# Reading a nanobody interface: questions and answers

## The two chains

Q: Which proteins are involved?

A: The target is a transcriptional regulator from Nostoc, and the chain shown may be only one domain of it. Its sequence is: MLEKSRRIPIQRMVKYIDLSKFWTEESDLSIETAHEKTGLNRRTLSSAKKGLLDRCQIDTLFKLKDLASDLAGREVSFDEIFKDDQA

The binder is a nanobody, a single antibody domain that usually grips its target through three loops, CDR1, CDR2 and CDR3. The starting design is: QVQLQESGGGLVQAGGSLRLSCAASGSTSSIDAMGWYRQAPGKQRELVAVIAGEKIRYADSVKGRFTISRDNAKNTVYLQMDSLRPEDTAVYYCNAIGLRHGIPVYWGQGTQVTVSS

Folding the sequences together gives this model.
């Protein structure tokens, strides 16, 4: 087990923005409706829904966090929409 | 690589004020957003405030009481916390995020804020 008592600030490279655990097939929300709601282009929304969005402008990040919060019915933190490169 | 160092936490009576600082060092040009999260015992970590360029976002529970600001010359963000309440008691973490070349996410070690009634 790696030494956890170092208390060194945790640094990680997040590979993707991923809304998939909040934006599921049961979420009555289409890409078109999300586009109308957020103003984000459909490709960006599709990539975020699939957990494959690997870059964006800062305004886009805030809009995606807000969308995730709406889908979850609570405030979602940025940590919850980031995905590391893992299976 | 970026390191974040928080300071300014402590014990304060309800109604009081504290100012937190977070100094960023290293490859700071890679940072697009900086902010503060907090985590109380037994609770999930929650966003408090974030600043990116001209955009600022606050959690609803702190709007009107907390103010985030940035000193670009010092690569430092501040959280002015006024009208503190016991429910603001938590470890406060500085956070930095890059968005242009992957999504690097950096966290500080945290600073304790304790608000006594």
């Amino acid at each position: 087990m790696l030494e956890k008592s170092r208390r060194i600030p945790i640094q990680r490279m997040v590979k993707y923005i991923d809304l998939s655990k909040f934006w599921t097939e049961e979420s009555d929300l289409s890409i078109e409706t999300a586009h109308e709601k957020t103003g984000l282009n459909r490709r960006t929304l599709s990539s975020a829904k699939k957990g494959l969005l690997d870059r964006c402008q800062i305004d886009t990040l805030f809009k995606l966090k807000d969308l995730a919060s709406d889908l979850a019915g609570r405030e979602v933190s940025f940590d919850e929409i980031f995905k590391d490169d893992q299976a | 690589q970026v390191q974040l160092q928080e300071s300014g936490g402590g014990l304060v009576q309800a109604g009081g004020s504290l100012r937190l600082s977070c100094a960023a060092s290293g490859s700071t040009s890679s940072i697009d957003a900086m902010g503060w999260y907090r985590q109380a015992p037994g609770k999930q970590r929650e966003l408090v405030a974030v600043i990116a360029g001209e955009k600022i976002r606050y959690a609803d529970s702190v709007k009107g009481r907390f103010t985030i600001s940035r000193d670009n010359a010092k690569n430092t963000v501040y959280l002015q916390m006024d009208s503190l309440r016991p429910e603001d008691t938590a470890v406060y973490y500085c956070n930095a995020i890059g968005l242009r070349h992957g999504i690097p996410v950096y966290w500080g070690q945290g600073t304790q804020v304790t608000v006594s009634s």

Residues are numbered sequentially along each chain, not by an antibody scheme. Every structure and every verdict on binding here comes from computation; nothing has been measured.

## The target's surface

Q: What does the nanobody face?

A: The centre of the site is greasy, built from the target's I58, L61, F62, F78 and F82. Charged residues ring it: D59, D66 and D79 are acidic, K65 basic. Along one side runs a target strand, Q11 to V14.

In the starting design, CDR2 covers the helix carrying I58 and F62, using V50, A52, K55 and R57. CDR3 supplies I97 and L99 to the greasy centre, while I103 and V105 make backbone hydrogen bonds to the target's V14 and R12. From the framework, R45 forms a salt bridge with the target's D79.

## The CDR2 edge and the CDR3 tip

Q: The first candidate carries two mutations, R to K at position 57 and Y to T at position 106. In the starting design, R57 in CDR2 packs against the target's F62 and forms a salt bridge with D66, while Y106 in CDR3 lies against Q11. Does the pair help?

A: No, it is predicted to weaken binding, and the starting design stays the best design so far. The variant's interface is not placed confidently, so its new contacts cannot be read. K57 keeps the positive charge, so charge alone does not explain the loss, and the two mutations cannot be separated.

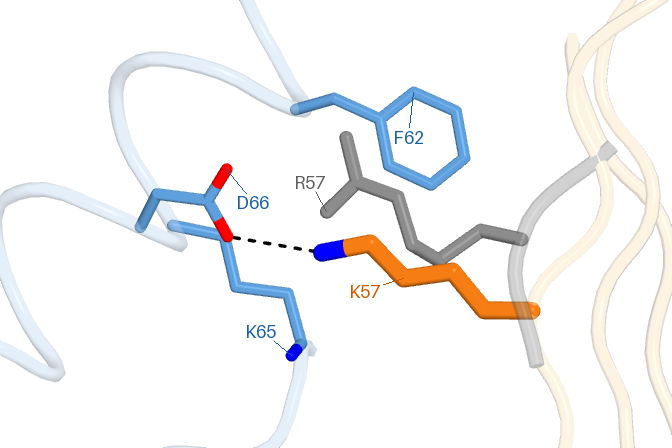
Close-up of R to K at position 57, with the old side chain in gray, the new one in orange and the target's F62, K65 and D66 in blue. Throughout, dashed lines are the polar contacts of just the one model drawn; the text follows the consensus of the predictions, so the two can differ.

Q: The next candidate joins I to L at position 103 with P to I at position 104, both in CDR3. I103 packs among the target's V14, Y16, I17, D54 and F82 and makes a backbone hydrogen bond to V14; P104 rests on M13. What happens when both change?

A: Predicted binding is essentially unchanged, so neither mutation is kept. L103 now packs only on Y16, and I104 makes slight contact with R12 and M13. A52 gains contact with F62. All the residues exchanged are greasy, which may be why the lost contacts cost so little.

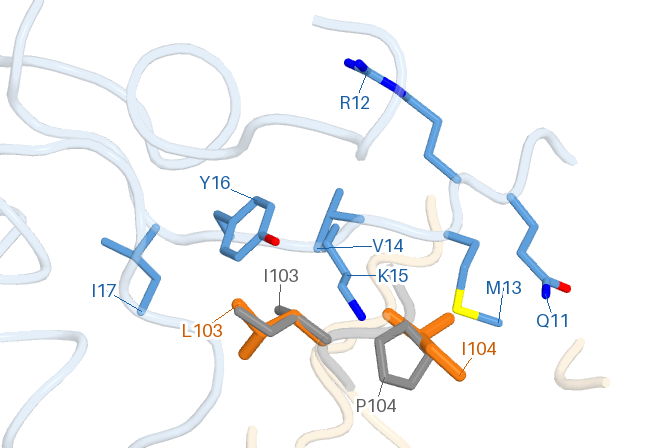
Close-up of I to L at position 103 and P to I at position 104, beside the target's strand and loop from Q11 to I17.

## Around L99, V50 and K55

Q: L99 in CDR3 packs on the target's C56, I58 and L61. What if it alone becomes the larger, aromatic F?

A: The modelled interface deteriorates, and L99 stays. The prediction gives no trustworthy placement for F99. A bulky, flat ring probably does not fit where the leucine does.

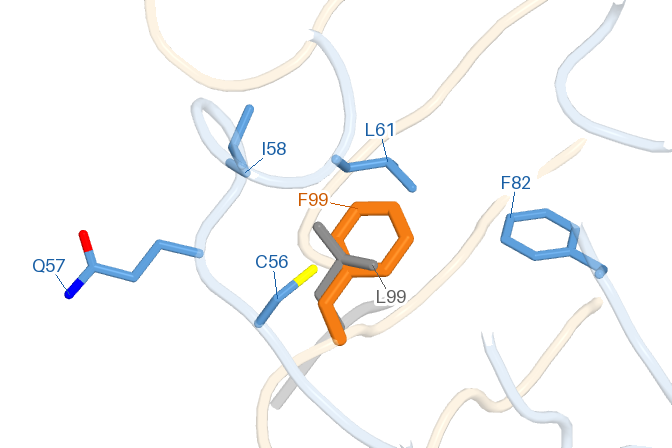
Close-up of L to F at position 99, near the target's C56, Q57, I58, L61 and F82.

Q: Could the same L to F at position 99 fare differently alongside Y to M at position 106? L99 still covers C56, I58 and L61, and Y106 still touches Q11.

A: This candidate too is predicted to diminish binding, and is dropped. Its pose is again uncertain, so no contacts can be compared. The size of F99 remains a likely problem, since that mutation also fails alone; what M106 adds is unclear.

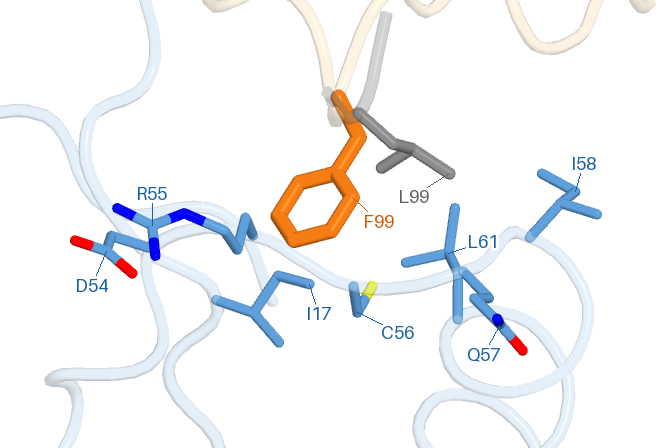
Close-up of L to F at position 99, with the variant laid onto the earlier design's pose, near the target's C56, I58 and L61.

Q: V50, at the base of CDR2, packs on the target's F62. Can P replace it?

A: The swap is predicted to weaken binding, so V50 remains. The model does not settle on a reliable interface. Proline is greasy too, but it restricts the backbone, which may disturb the way CDR2 is held.

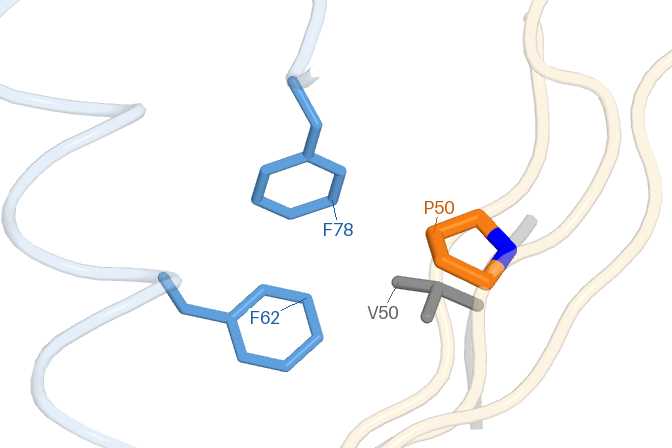
Close-up of V to P at position 50, with the target's F62 and F78.

Q: Now L99 is shortened to V, together with H to E at position 101. L99 packs on C56, I58 and L61, whereas H101 only grazes M13. Is a smaller greasy residue tolerated?

A: Apparently so: the candidate comes out about level, and the best design so far does not change. V99 packs on C56, Q57 and I58 and gains a backbone hydrogen bond to C56, but no longer reaches L61. E101 has no steady partner. Elsewhere, I103 loses its backbone bond to V14. V99 probably holds its place because it is still compact and greasy.

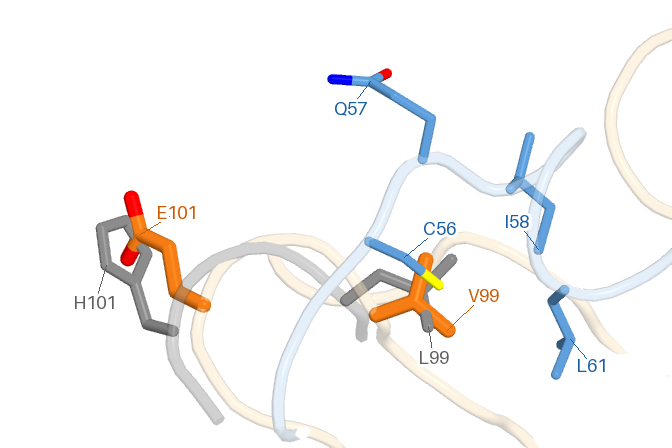
Close-up of L to V at position 99 in the candidate that also carries H to E at position 101, near the target's C56, Q57, I58 and L61.

Q: K55 in CDR2 packs on the target's D59 and forms a salt bridge with it. Y106 lies on Q11. What follows from K to V at position 55 plus Y to L at position 106?

A: The modelled interface deteriorates, and both mutations are set aside. No confident contacts emerge for either new residue. Valine can neither pair with the acidic D59 nor hydrogen-bond to it through its side chain, a likely cost, though L106 may share the blame.

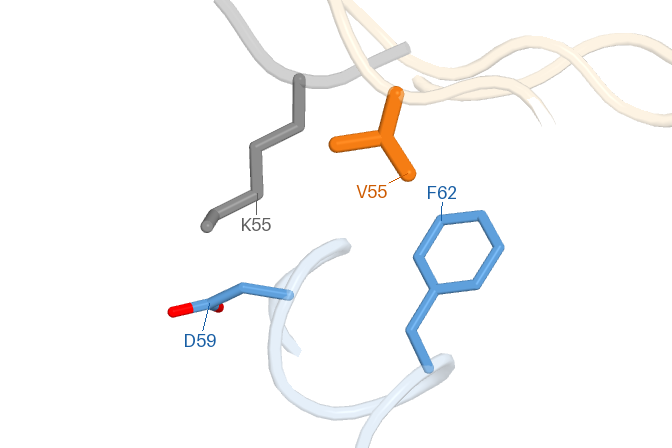
Close-up of K to V at position 55, with the target's D59 and F62.

## Position 104 and the CDR2 floor

Q: P104 packs on the target's M13. What does L do there, as a single mutation?

A: It is predicted to boost binding, and L104 is carried forward in the new best design so far. Oddly, L104 itself only brushes R12 and M13, less contact than the proline had. I97 gains packing on L61, and this extra greasy contact may contribute, but the contacts do not fully explain the gain.

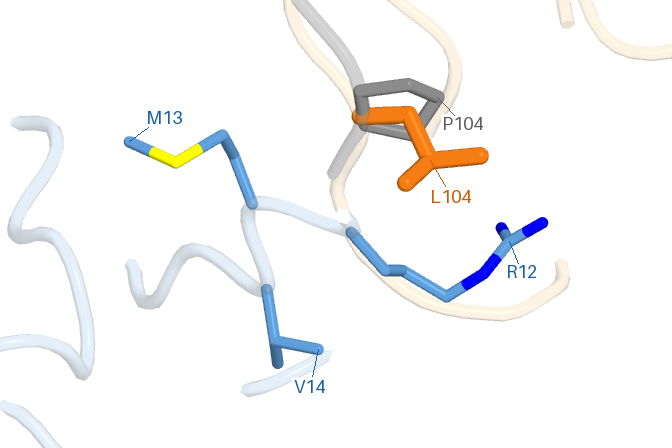
Close-up of P to L at position 104, beside the target's R12, M13 and V14.

Q: With L104 in place, two CDR2 mutations arrive together: A to G at position 52 and R to Q at position 57. A52 packs on I58 and F62. R57 packs on F62 and pairs with D66, but its positive charge also sits close to the target's K65. Is the exchange worthwhile?

A: The modelled interface improves, so G52 and Q57 both join the best design so far. Q57 keeps its packing on F62 and hydrogen-bonds to K65, while G52 barely meets I58 and F62. K55 shifts from its salt bridge with D59 to packing on F62. Removing a like charge near K65 probably helps, but the share owed to each mutation is unknown.

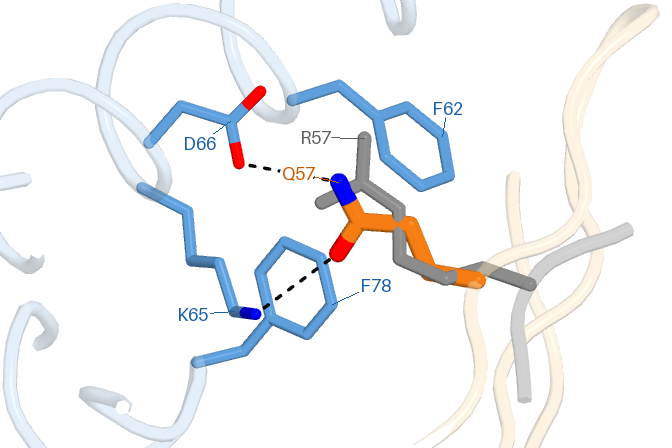
Close-up of R to Q at position 57, with the target's F62, K65, D66 and F78.

Q: G52 now makes only slight contact with I58 and F62. Would N, a larger and polar residue, use that space better?

A: It is predicted to diminish binding, and G52 stays. N52 does pack on both I58 and F62, so more contact is not better here. L99 loses its backbone hydrogen bond to C56, while I103 exchanges one to D54 for one to V14. A polar side chain pressed against two greasy ones is probably a poor match.

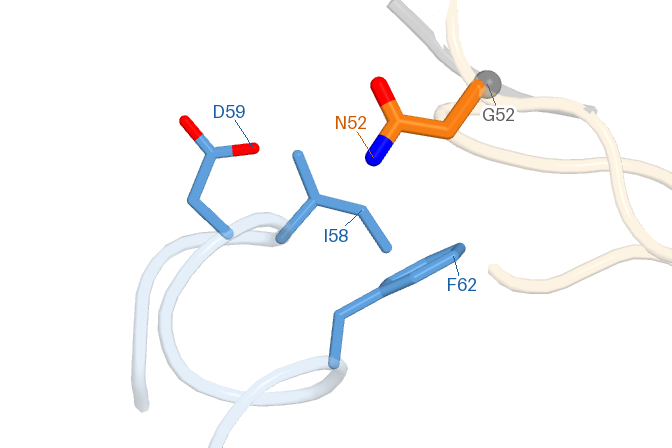
Close-up of G to N at position 52, with the old binder laid onto the new pose, near the target's I58, D59 and F62.

## Y58 and the CDR3 core

Q: Y58, at the end of CDR2, lightly touches the target's E75. I103 packs on K15, Y16, I17, D54 and F82, with a backbone hydrogen bond to D54. What do Y to R at position 58 and I to D at position 103 do together?

A: The candidate is predicted to weaken binding greatly, and neither mutation is kept. No dependable pose is found. An acidic residue at 103 probably suits neither the greasy neighbours nor the like charge of D54. R58 could in principle attract E75, but its own effect is hidden.

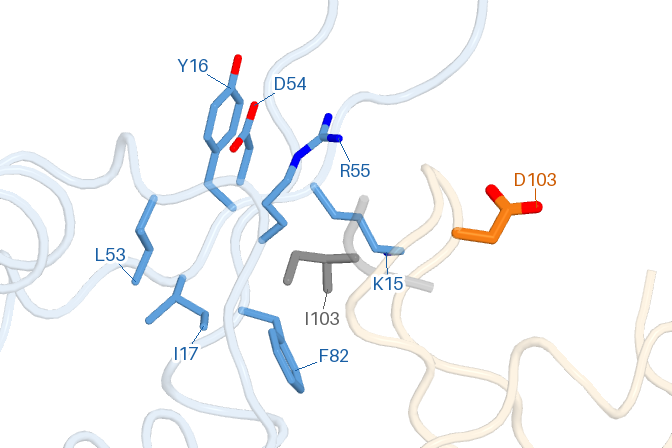
Close-up of I to D at position 103, with the variant laid onto the earlier design's pose, near the target's K15, Y16, I17, D54 and F82.

Q: Next, Y58 becomes N while L99 becomes W. Y58 still only skims E75; L99 packs on C56, I58 and L61 and has a backbone hydrogen bond to C56. Can a large aromatic ring work at 99 here?

A: Predicted binding falls sharply, so Y58 and L99 remain. The interface is not resolved with confidence. W99 is much bulkier than leucine, a plausible cause, but N58 may also contribute.

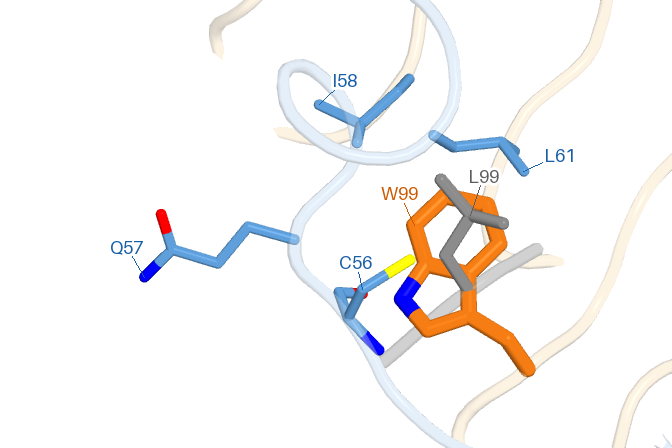
Close-up of L to W at position 99, near the target's C56, Q57, I58 and L61.

Q: K55 now packs on F62, and V105 packs on K15 and F82. What if K becomes N at position 55 and V becomes L at position 105?

A: The candidate is predicted to bind about as well as before, and the best design so far stands. N55 keeps F62 and adds a hydrogen bond to D59, while L105 packs on the same two residues as V105. I103 loses its backbone bond to D54. The new side chains largely preserve the old chemistry, which fits the level result.

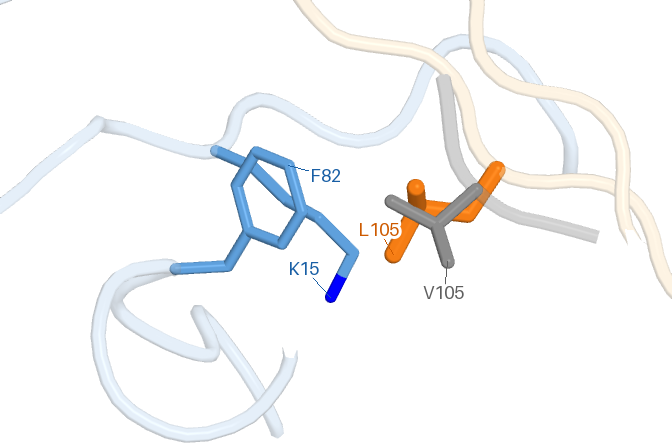
Close-up of V to L at position 105, with the target's K15 and F82.

Q: Y to R at position 58 returns, now with L to Y at position 99. The old residues are the same: Y58 grazing E75, and L99 on C56, I58 and L61 with its backbone bond to C56. Does tyrosine's polar hydroxyl make a ring acceptable at 99?

A: There is no sign of it: the modelled interface deteriorates badly, and both mutations are rejected. The pose is too uncertain to show contacts. Y99 is again a large ring in a leucine's place, though R58 cannot be cleared.

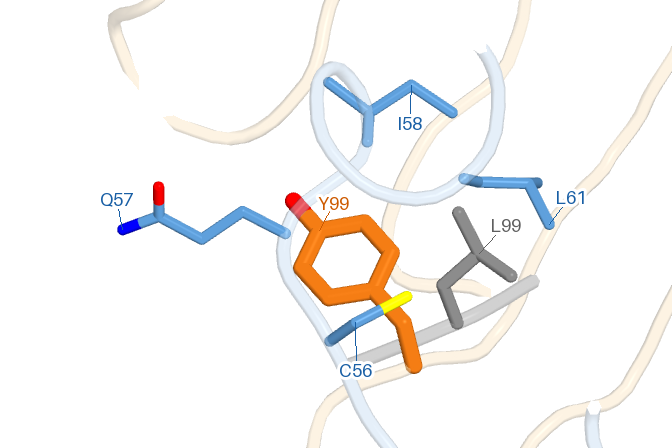
Close-up of L to Y at position 99, near the target's C56, Q57, I58 and L61.

## CDR1 and its neighbours

Q: A33 in CDR1 barely meets the target's I58. What happens when it becomes I, while V105, packed on K15 and F82, becomes L?

A: Predicted binding holds steady, so this candidate does not replace the best design so far. I33 packs on I58 and F62, and L105 packs on V14 and F82 with a backbone hydrogen bond to R12. K55 regains its salt bridge with D59. Greasy I33 suits its surroundings, yet the contacts do not show why so many additions bring no gain.

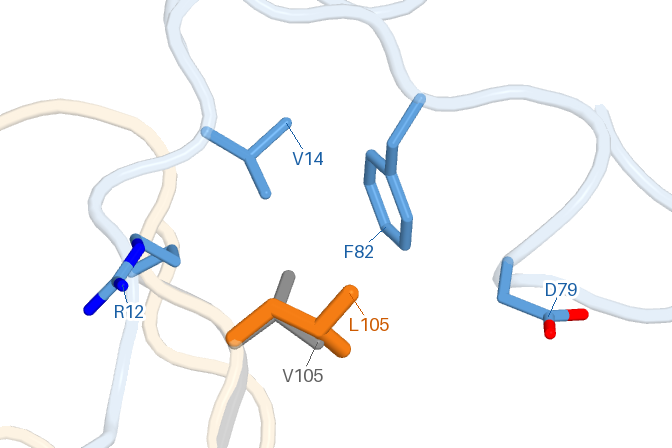
Close-up of V to L at position 105, with the old binder laid onto the new pose, near the target's R12, V14, D79 and F82.

Q: Two glycines change next: G to N at position 53 and G to V at position 102. G53 has slight contact with I58, and G102 with D54 and R55. Do side chains help at these places?

A: The pair is predicted to weaken binding, and both glycines stay. N53 still only touches I58 lightly, while V102 packs on M13. L99 loses its packing and backbone bond at C56, but I103 gains a backbone bond to V14. With gains and losses mixed, the contacts do not settle the cause.

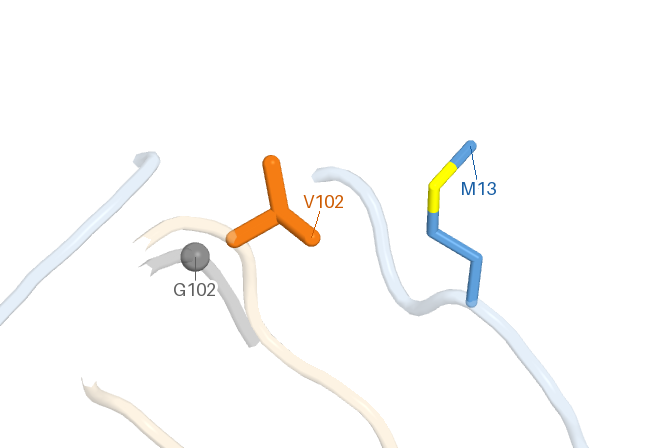
Close-up of G to V at position 102, with the old binder laid onto the new pose, near the target's M13.

Q: This candidate makes A33 into F and V50 into I. A33 barely reaches I58, while V50 packs on F62 and F78. Does more greasy bulk pay off?

A: No, it is predicted to diminish binding severely, and A33 and V50 are retained. F33 covers I58, L61 and F62, but I50 keeps only F78. R45 also loses its salt bridge with D79, a likely part of the cost. Which mutation causes this is not known.

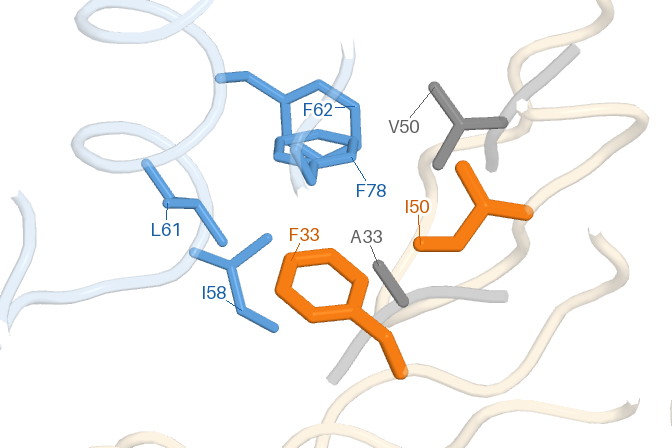
Close-up of A to F at position 33 and V to I at position 50, near the target's I58, L61, F62 and F78.

Q: Finally, A to I at position 33 is paired with K to N at position 55. A33 has its slight contact with I58, and K55 packs on F62. How does this combination do?

A: It is predicted to strengthen binding, and I33 and N55 are both carried forward. The nanobody shifts on the target. I33 packs on I58, F62 and F78; N55 stays on F62 and hydrogen-bonds to D59. I103 gains its backbone bond to V14, and L104 packs on M13, although L99 gives up C56. Greasy I33 against greasy neighbours, with polar N55 beside D59, is a sensible match, but the credit is shared.

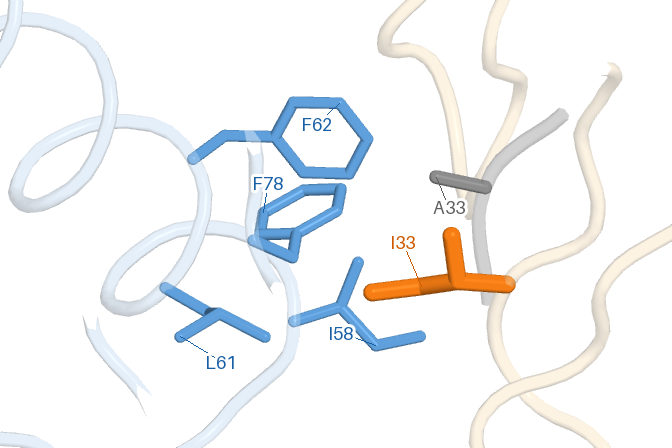
Close-up of A to I at position 33, with the target's I58, L61, F62 and F78.

Q: Which design is the overall best?

A: It is the last candidate, which differs from the start by I33, G52, N55, Q57 and L104 and shows a large predicted gain over it. Its sequence is: QVQLQESGGGLVQAGGSLRLSCAASGSTSSIDIMGWYRQAPGKQRELVAVIGGENIQYADSVKGRFTISRDNAKNTVYLQMDSLRPEDTAVYYCNAIGLRHGILVYWGQGTQVTVSS

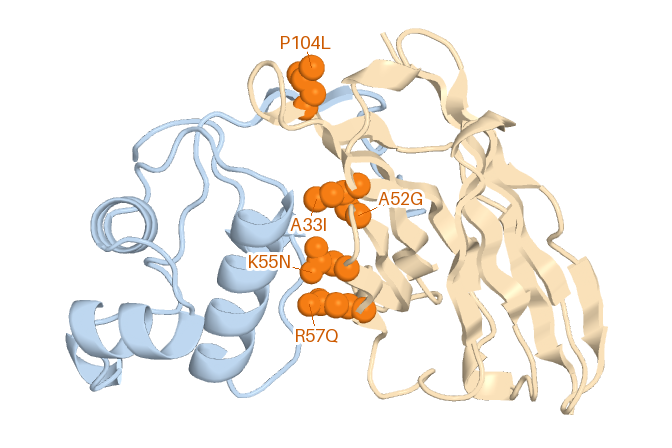
The whole final complex, with the target in pale blue, the binder in pale orange and the side chains that differ from the start as orange spheres.

## What this target wants from a binder

Q: Which positions carry the interface, and what does each need?

A: The predictions favor compact, greasy side chains facing the target's greasy centre. At 99, leucine serves well and valine appears tolerable; phenylalanine fails even alone, and the candidates with tryptophan or tyrosine fail too, though each also changes Y58. At 33, isoleucine is part of a gain in one pair and neutral in another, while phenylalanine appears only in a poor pair. V50 is best kept, and proline there is unfavorable.

At 52, small glycine is preferred to asparagine. At 55, beside the target's D59, a residue able to pair or hydrogen-bond looks sensible: asparagine appears in a neutral pair and a better one, valine in a worse one. At 57, neutral glutamine suits the spot between K65 and D66, though its gain came together with G52.

Along the target's strand, the final model keeps backbone hydrogen bonds from I103 to V14, V105 to R12 and W107 to I10. Leucine at 104 is the clearest single gain. Position 103 should probably stay greasy, and 105 accepts valine or leucine. R45 is worth keeping for its salt bridge with D79.

Q: What is best avoided?

A: The predictions advise against large rings at 99, proline at 50 and asparagine at 52. They also give reason for caution over an acidic residue at 103, changes to Y58 or Y106, and side chains in place of G53 and G102, but those mutations were tried only in combination, so their individual effects remain open.